Engineer: Which surface of the target does the binder cover?

Analyst: A helix and the neighbouring strand edge of a putative pterin-4-alpha-carbinolamine dehydratase from Micrococcales. All structures and outcomes here are predictions, not measurements.

Engineer: The target is: MEPLEIERVEQAVAGTGWEVVDGQLVIRYATGSFVAGVRLVELVAGAAEAANHHPDVTLTYPWVELRLLTHEVDALTSADVDLALELAEVVREHGVEVAS

The starting minibinder, our first template, is: DPDRPSLTLRLTPEDFRDPDERRRYVRLFSEHAARGAASIELRDAFPGDPEAFRAFLRLLREALER

Modelled complex:
């Protein structure tokens, strides 16, 4: 798997709320409660398992933060972009907004 | 303050694979969440043991719903 240029990654995830921060894809979802946060993490776990690619998760109130990086190459790859886009679709379908 | 929680747990699969530790962390987090801001960081949680991770999340959700 091949590292992607940061600008290409930023273009691929534009409009989703994902941003590149310190070489990682990062998003915060405004879950509003701990229960909603756990439910979001359950959705994320299902998508990550299906993709065989996994984010780091911070579960707190009032948001959940997800971070993606391909550790094998210490860079962003198509696996990160593909999962970020899948997560954006799944989370939007469940009515959860991106936090600022 | 959501940026300064009263408790931050940094968990890996080893922390929630053991059912007794899993229950201990759920109780600890739930008590702090009830009294203020609390946070859990989950690193490598999915690749380590997905089934233990799902069991942890289920217990946590149930505790918070009470």
């Amino acid at each position: 798997m091949e590292p992607l240029e940061i600008e290409r990654v930023e273009q691929a995830v534009a409009g989703t709320g994902w941003e590149v921060v310190d070489g990682q894809l990062v998003i915060r979802y405004a879950t509003g409660s701990f229960v909603a946060g756990v439910r979001l993490v359950e959705l994320v776990a299902g998508a990550a398992e299906a993709a065989n690619h996994h984010p780091d998760v911070t579960l707190t109130y009032p948001w959940v933060e997800l971070r993606l990086l391909t550790h094998e190459v210490d860079a962003l790859t198509s696996a990160d972009v593909d999962l970020a886009l899948e997560l954006a679709e799944v989370v939007r379908e469940h009515g959860v907004e991106v936090a600022s | 303050d959501p940026d300064r929680p009263s408790l931050t747990l940094r968990l890996t699969p080893e922390d929630f694979r053991d059912p007794d530790e899993r229950r201990r962390y759920v109780r600890l987090f739930s008590e702090h969440a009830a009294r203020g801001a609390a946070s859990i960081e989950l690193r490598d949680a999915f690749p380590g043991d997905p089934e233990a991770f799902r069991a942890f999340l289920r217990l946590l959700r149930e505790a918070l719903e009470r």

Does the mutant with Ser39Thr, Ile40Leu and Arg54Gln sacrifice predicted binding strength?

Analyst: No, predicted strength improves, so it becomes the template. On the binder's pairing strand, Thr39 hydrogen-bonds and packs with target Thr60, which serine only grazed; its extra methyl may help. Leu40 keeps the backbone bond to target Leu59, while helical Gln54 gives up a salt bridge to target Glu49.

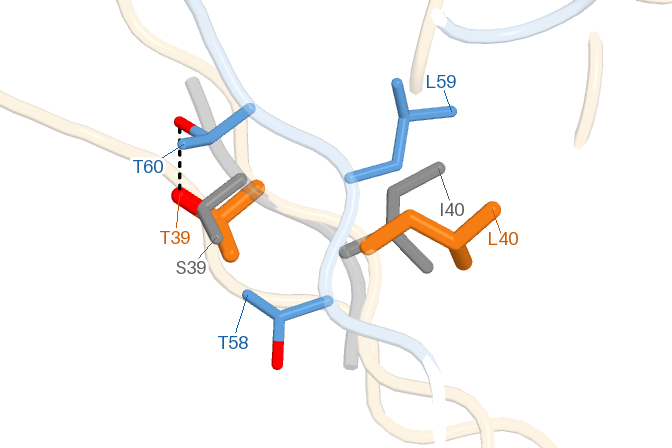
Ile40Leu and Ser39Thr by target Thr58, Leu59 and Thr60, with old side chains gray, new ones orange and the target blue. Throughout, dashed lines are the polar contacts of just the one model drawn; some don't hold up in repeat predictions, and the text doesn't count them.

Engineer: In the model, do Leu60Phe and Glu65Asp tighten or loosen the complex?

Analyst: They loosen it greatly, leaving no reliable placement. In the binder's third helix, Leu60 rested on target Val38 and Glu65 paired with target Arg39. Phenylalanine may be too bulky, or aspartate too short.

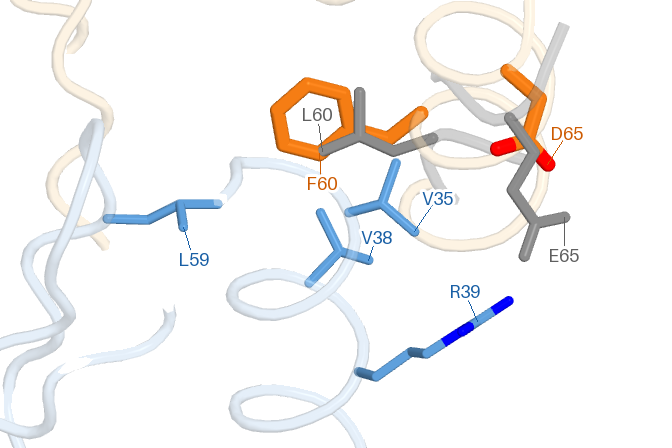
Leu60Phe and Glu65Asp near target Val35, Val38 and Arg39.

Engineer: Is Glu41Arg with Leu42Ile, Phe46Gln and Leu64Phe predicted better, worse or tied?

Analyst: Worse. Arg41 and Phe64 gain packing, but Ile42 stops packing against target Val57. Polar Gln46, in the loop after the strand, abandons target Ala45, Ala48, His54 and Pro55, probably uncovering a hydrophobic patch.

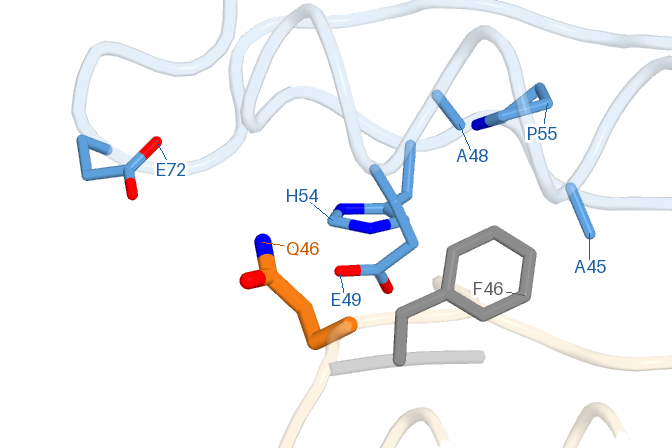
Phe46Gln with target Ala45, Ala48, His54 and Pro55.

Engineer: Do Val26Ala, Pro47Gly and Gln54Arg cost predicted strength?

Analyst: No, it is roughly preserved, and the template stays. Arg54 restores the bridge to target Glu49, Gly47 loses proline's packing on target His54, and position 26 has no lasting contact. The bridge may matter little, or the effects may cancel.

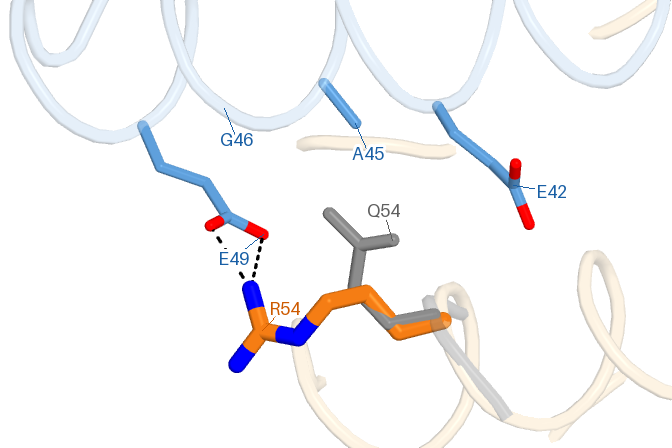
Gln54Arg near target Glu42, Ala45 and Glu49.

Engineer: Do Leu40Ile, Glu41Gly, Glu62Ala and Glu65Ala tighten the modelled complex or loosen it?

Analyst: They loosen it sharply, and its arrangement becomes uncertain. Glycine may destabilize the binder strand that pairs with target Val57 and Leu59, and Ala65 cannot bridge to target Arg39.

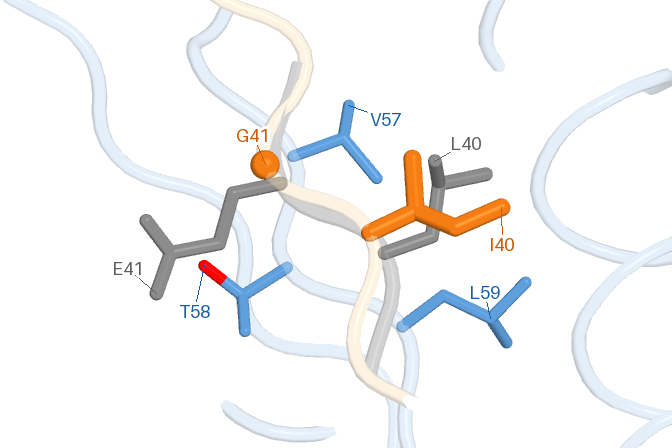
Leu40Ile and Glu41Gly beside target Val57, Thr58 and Leu59.

Engineer: How would you tag the prediction for Asp44Gly, Pro50Ala and Leu64Met?

Analyst: Much worse, which the contacts don't explain. Gly44 keeps the backbone bond to target Asp56, Ala50 still meets target Glu49, and Met64 adds target Val35 to Phe34. Extra flexibility around the binder's loop is one possibility.

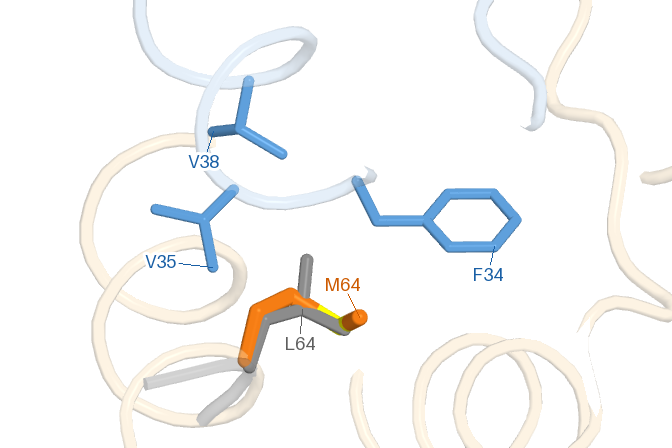
Leu64Met by target Phe34, Val35 and Val38.

Engineer: Do Pro2Ala, Thr12Arg, Phe46Met and Pro47Gly sacrifice predicted strength?

Analyst: No, it improves, and this mutant becomes the template. Met46 retains target Ala45, His54 and Pro55 and trades Ala48 for Val44; a flexible hydrophobic chain may fit this patch well. Gly47 only brushes target His54, and loop positions 2 and 12 make no stable contact. No single substitution can be credited.

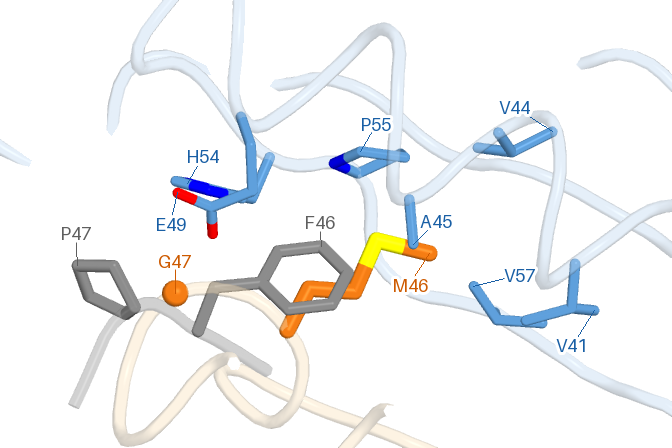
Phe46Met and Pro47Gly among target Val44, Ala45, His54 and Pro55.

Engineer: Is the modelled complex tighter or looser with Leu40Phe and Gln54Ser?

Analyst: Far looser. Phe40 still bonds and packs with target Leu59, and Ser54 drops only glancing contacts. But binder Ala38 leaves target Phe34 and binder Phe53 leaves target Ala45, so the larger ring may be shifting its neighbours.

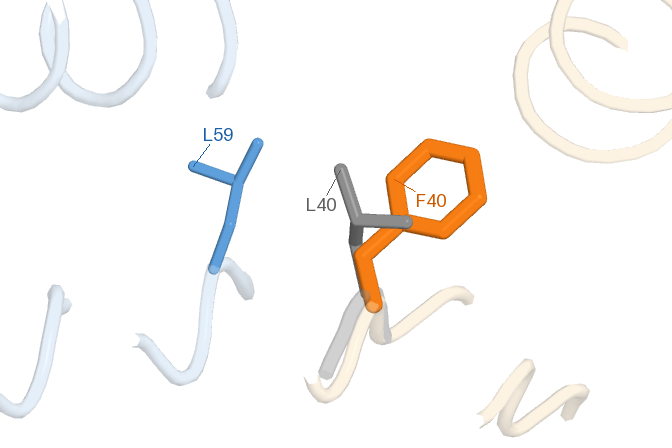
Leu40Phe next to target Leu59.

Engineer: Better, worse or tied in the predictions: Pro13Ala with Val26Ala?

Analyst: Better, and both join the template. Neither position, in the binder's first and second helices, holds a target contact, and binder Leu40 even loses its packing on target Leu59. The contacts offer no explanation; the binder's own fold may benefit.

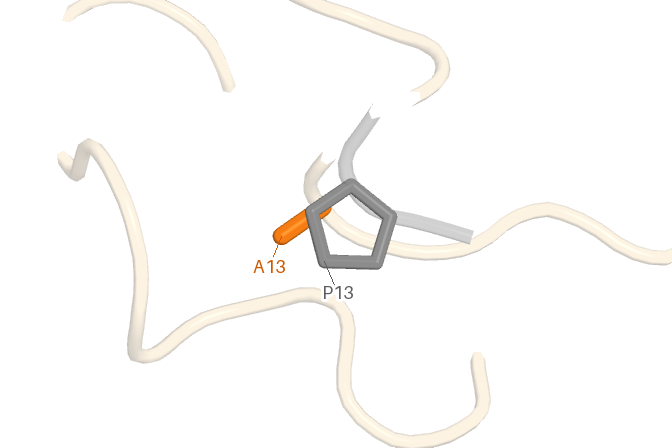
Pro13Ala, with no target residue close enough to draw.

Engineer: Is predicted strength sacrificed by Glu41Asp, Gly47Arg and Glu65Asn?

Analyst: Yes, heavily. Arg47 gains packing and a hydrogen bond with target His54, and Asp41 remains marginal. But neutral Asn65 loses the bridge to target Arg39 and most contact with Val35, while binder Asp44 loses its bond to target Asp56. Those losses plausibly outweigh the gain.

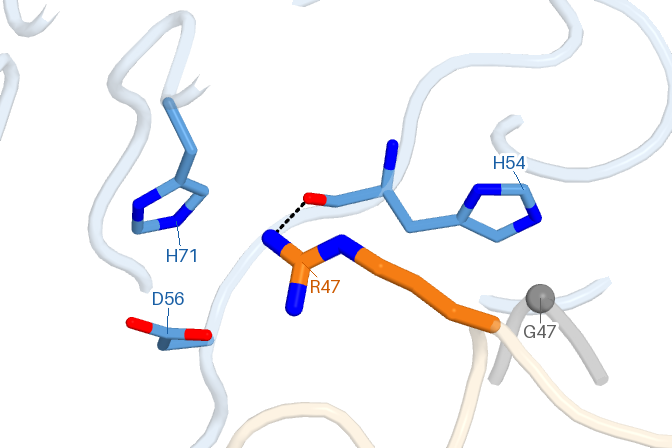
Gly47Arg near target His54, Asp56 and His71.

Engineer: Do Asp18Thr and Glu21Gln tighten or loosen the modelled complex?

Analyst: Neither; it is about unchanged, so the template stands. Both remove negative charges around the start of the binder's second helix, away from the interface.

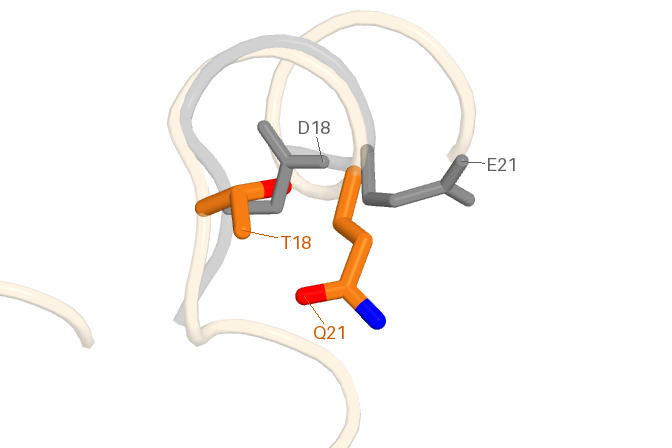
Asp18Thr and Glu21Gln, with no target residue near enough to show.

Engineer: Which tag does the prediction give Ala38Pro, Leu40Val and Leu60Thr?

Analyst: Far worse. Pro38 and Val40 keep their backbone bonds and reach target Phe34, but smaller, polar Thr60 scarcely meets target Val38, and binder Arg61 also lets go of it. Leaving that valine poorly covered may be costly.

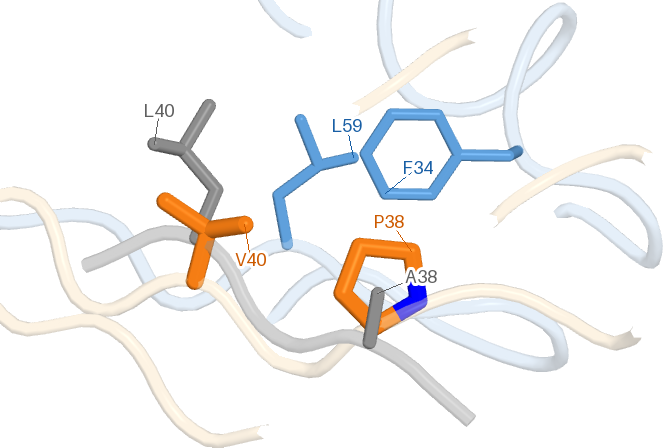
Ala38Pro and Leu40Val by target Phe34 and Leu59.

Engineer: Do Ala38Leu, Arg43Glu and Leu57Asp give up predicted strength?

Analyst: Yes, a great deal, with no dependable pose. Binder Leu57 lay against target Val38, Val41 and Glu42, a poor setting for a negative charge. Glu43 would face target Asp56, another likely repulsion, and Leu38 may crowd the strand's start.

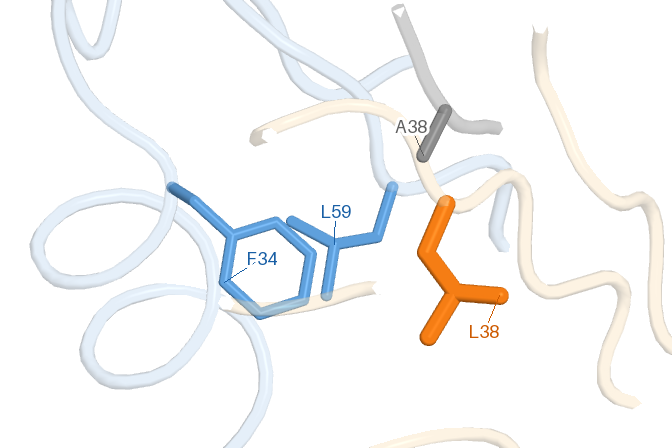
Ala38Leu near target Phe34 and Leu59.

Engineer: With Thr39Ala, Leu40Ile and Met46Phe, does the modelled complex tighten or loosen?

Analyst: It loosens markedly. Ile40 regains packing on target Leu59, and Phe46 adds target Val57 to methionine's contacts. Ala39, however, loses the hydrogen bond and packing with target Thr60, the most visible liability.

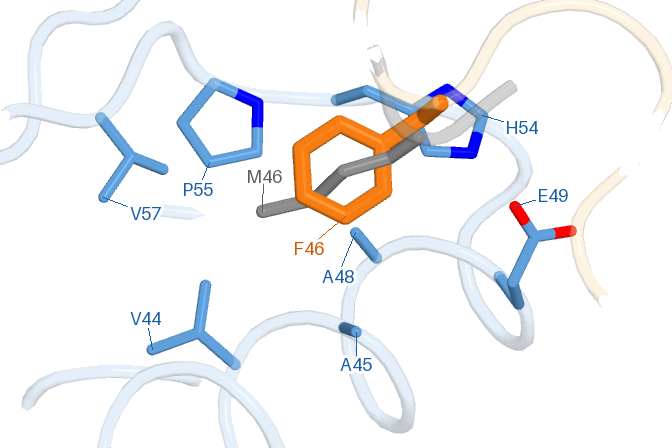
Met46Phe among target Ala45, His54, Pro55 and Val57.

Engineer: What is the predicted tag for Ala38Trp, Thr39Tyr, Leu42Tyr and Met46Leu?

Analyst: Much worse, and the model cannot place the binder with confidence. Three large aromatics replace residues that lay along target Val57 to Thr60, probably obstructing strand pairing. Leu46 cannot be judged separately.

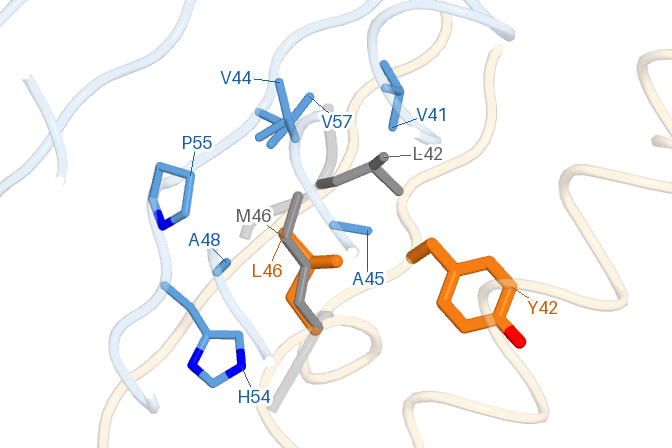
Met46Leu and Leu42Tyr near target Val41, Ala45, Pro55 and Val57.

Engineer: Do Leu42Val and Arg61Trp sacrifice predicted strength?

Analyst: Yes, by a wide margin. Shorter Val42 keeps its backbone bond to target Val57 but loses the packing. In the third helix, Trp61 leans on target Arg39, giving up arginine's salt bridge to target Glu42 and contact with Val38. Either loss could matter.

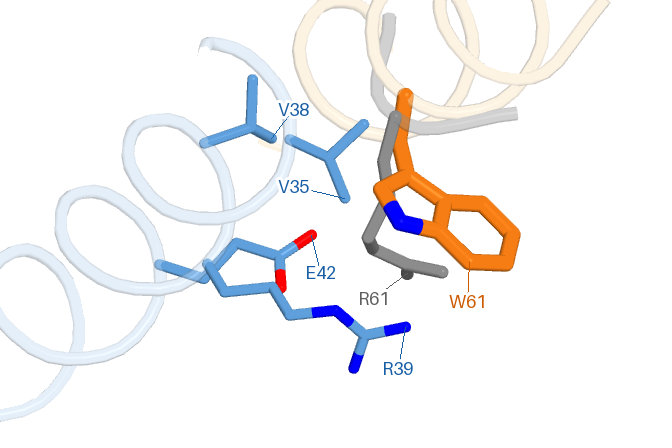
Arg61Trp near target Val38, Arg39 and Glu42.

Engineer: Which design is best overall?

Analyst: The template carrying Pro2Ala, Thr12Arg, Pro13Ala, Val26Ala, Ser39Thr, Ile40Leu, Phe46Met, Pro47Gly and Arg54Gln. It is predicted to be far better than the start, with a confident interface: DADRPSLTLRLRAEDFRDPDERRRYARLFSEHAARGAATLELRDAMGGDPEAFQAFLRLLREALER

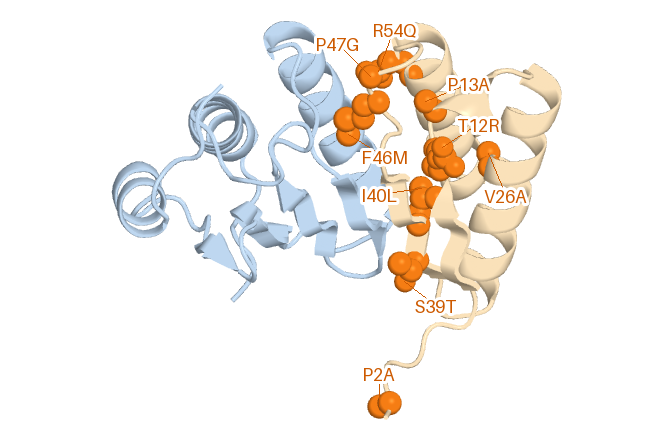
The final complex, with the target pale blue, the binder pale orange and changed side chains as orange spheres.

Engineer: So what does this target want from a binder?

Analyst: The predictions favor a strand paired with target Asp56 to Thr60 through the backbone of binder positions 38, 40, 42 and 44, with Thr39 against target Thr60 and leucines at 40 and 42. They favor a hydrophobic residue at 46, here methionine, over target Ala45, His54 and Pro55.

On the target's helix, they favor binder Phe29, Ala33 and Leu64 around Phe34, and binder Phe53, Leu57 and Leu60 over Val38 and Val41. Long charged side chains complete the fit: binder Arg61 to target Glu42, and binder Glu65 to target Arg39.

They disfavor aromatics crowding the strand, polar residues at 46, 57 or 60, and losing either of those salt bridges. Since the substitutions always come in groups, these single-position preferences remain inferences.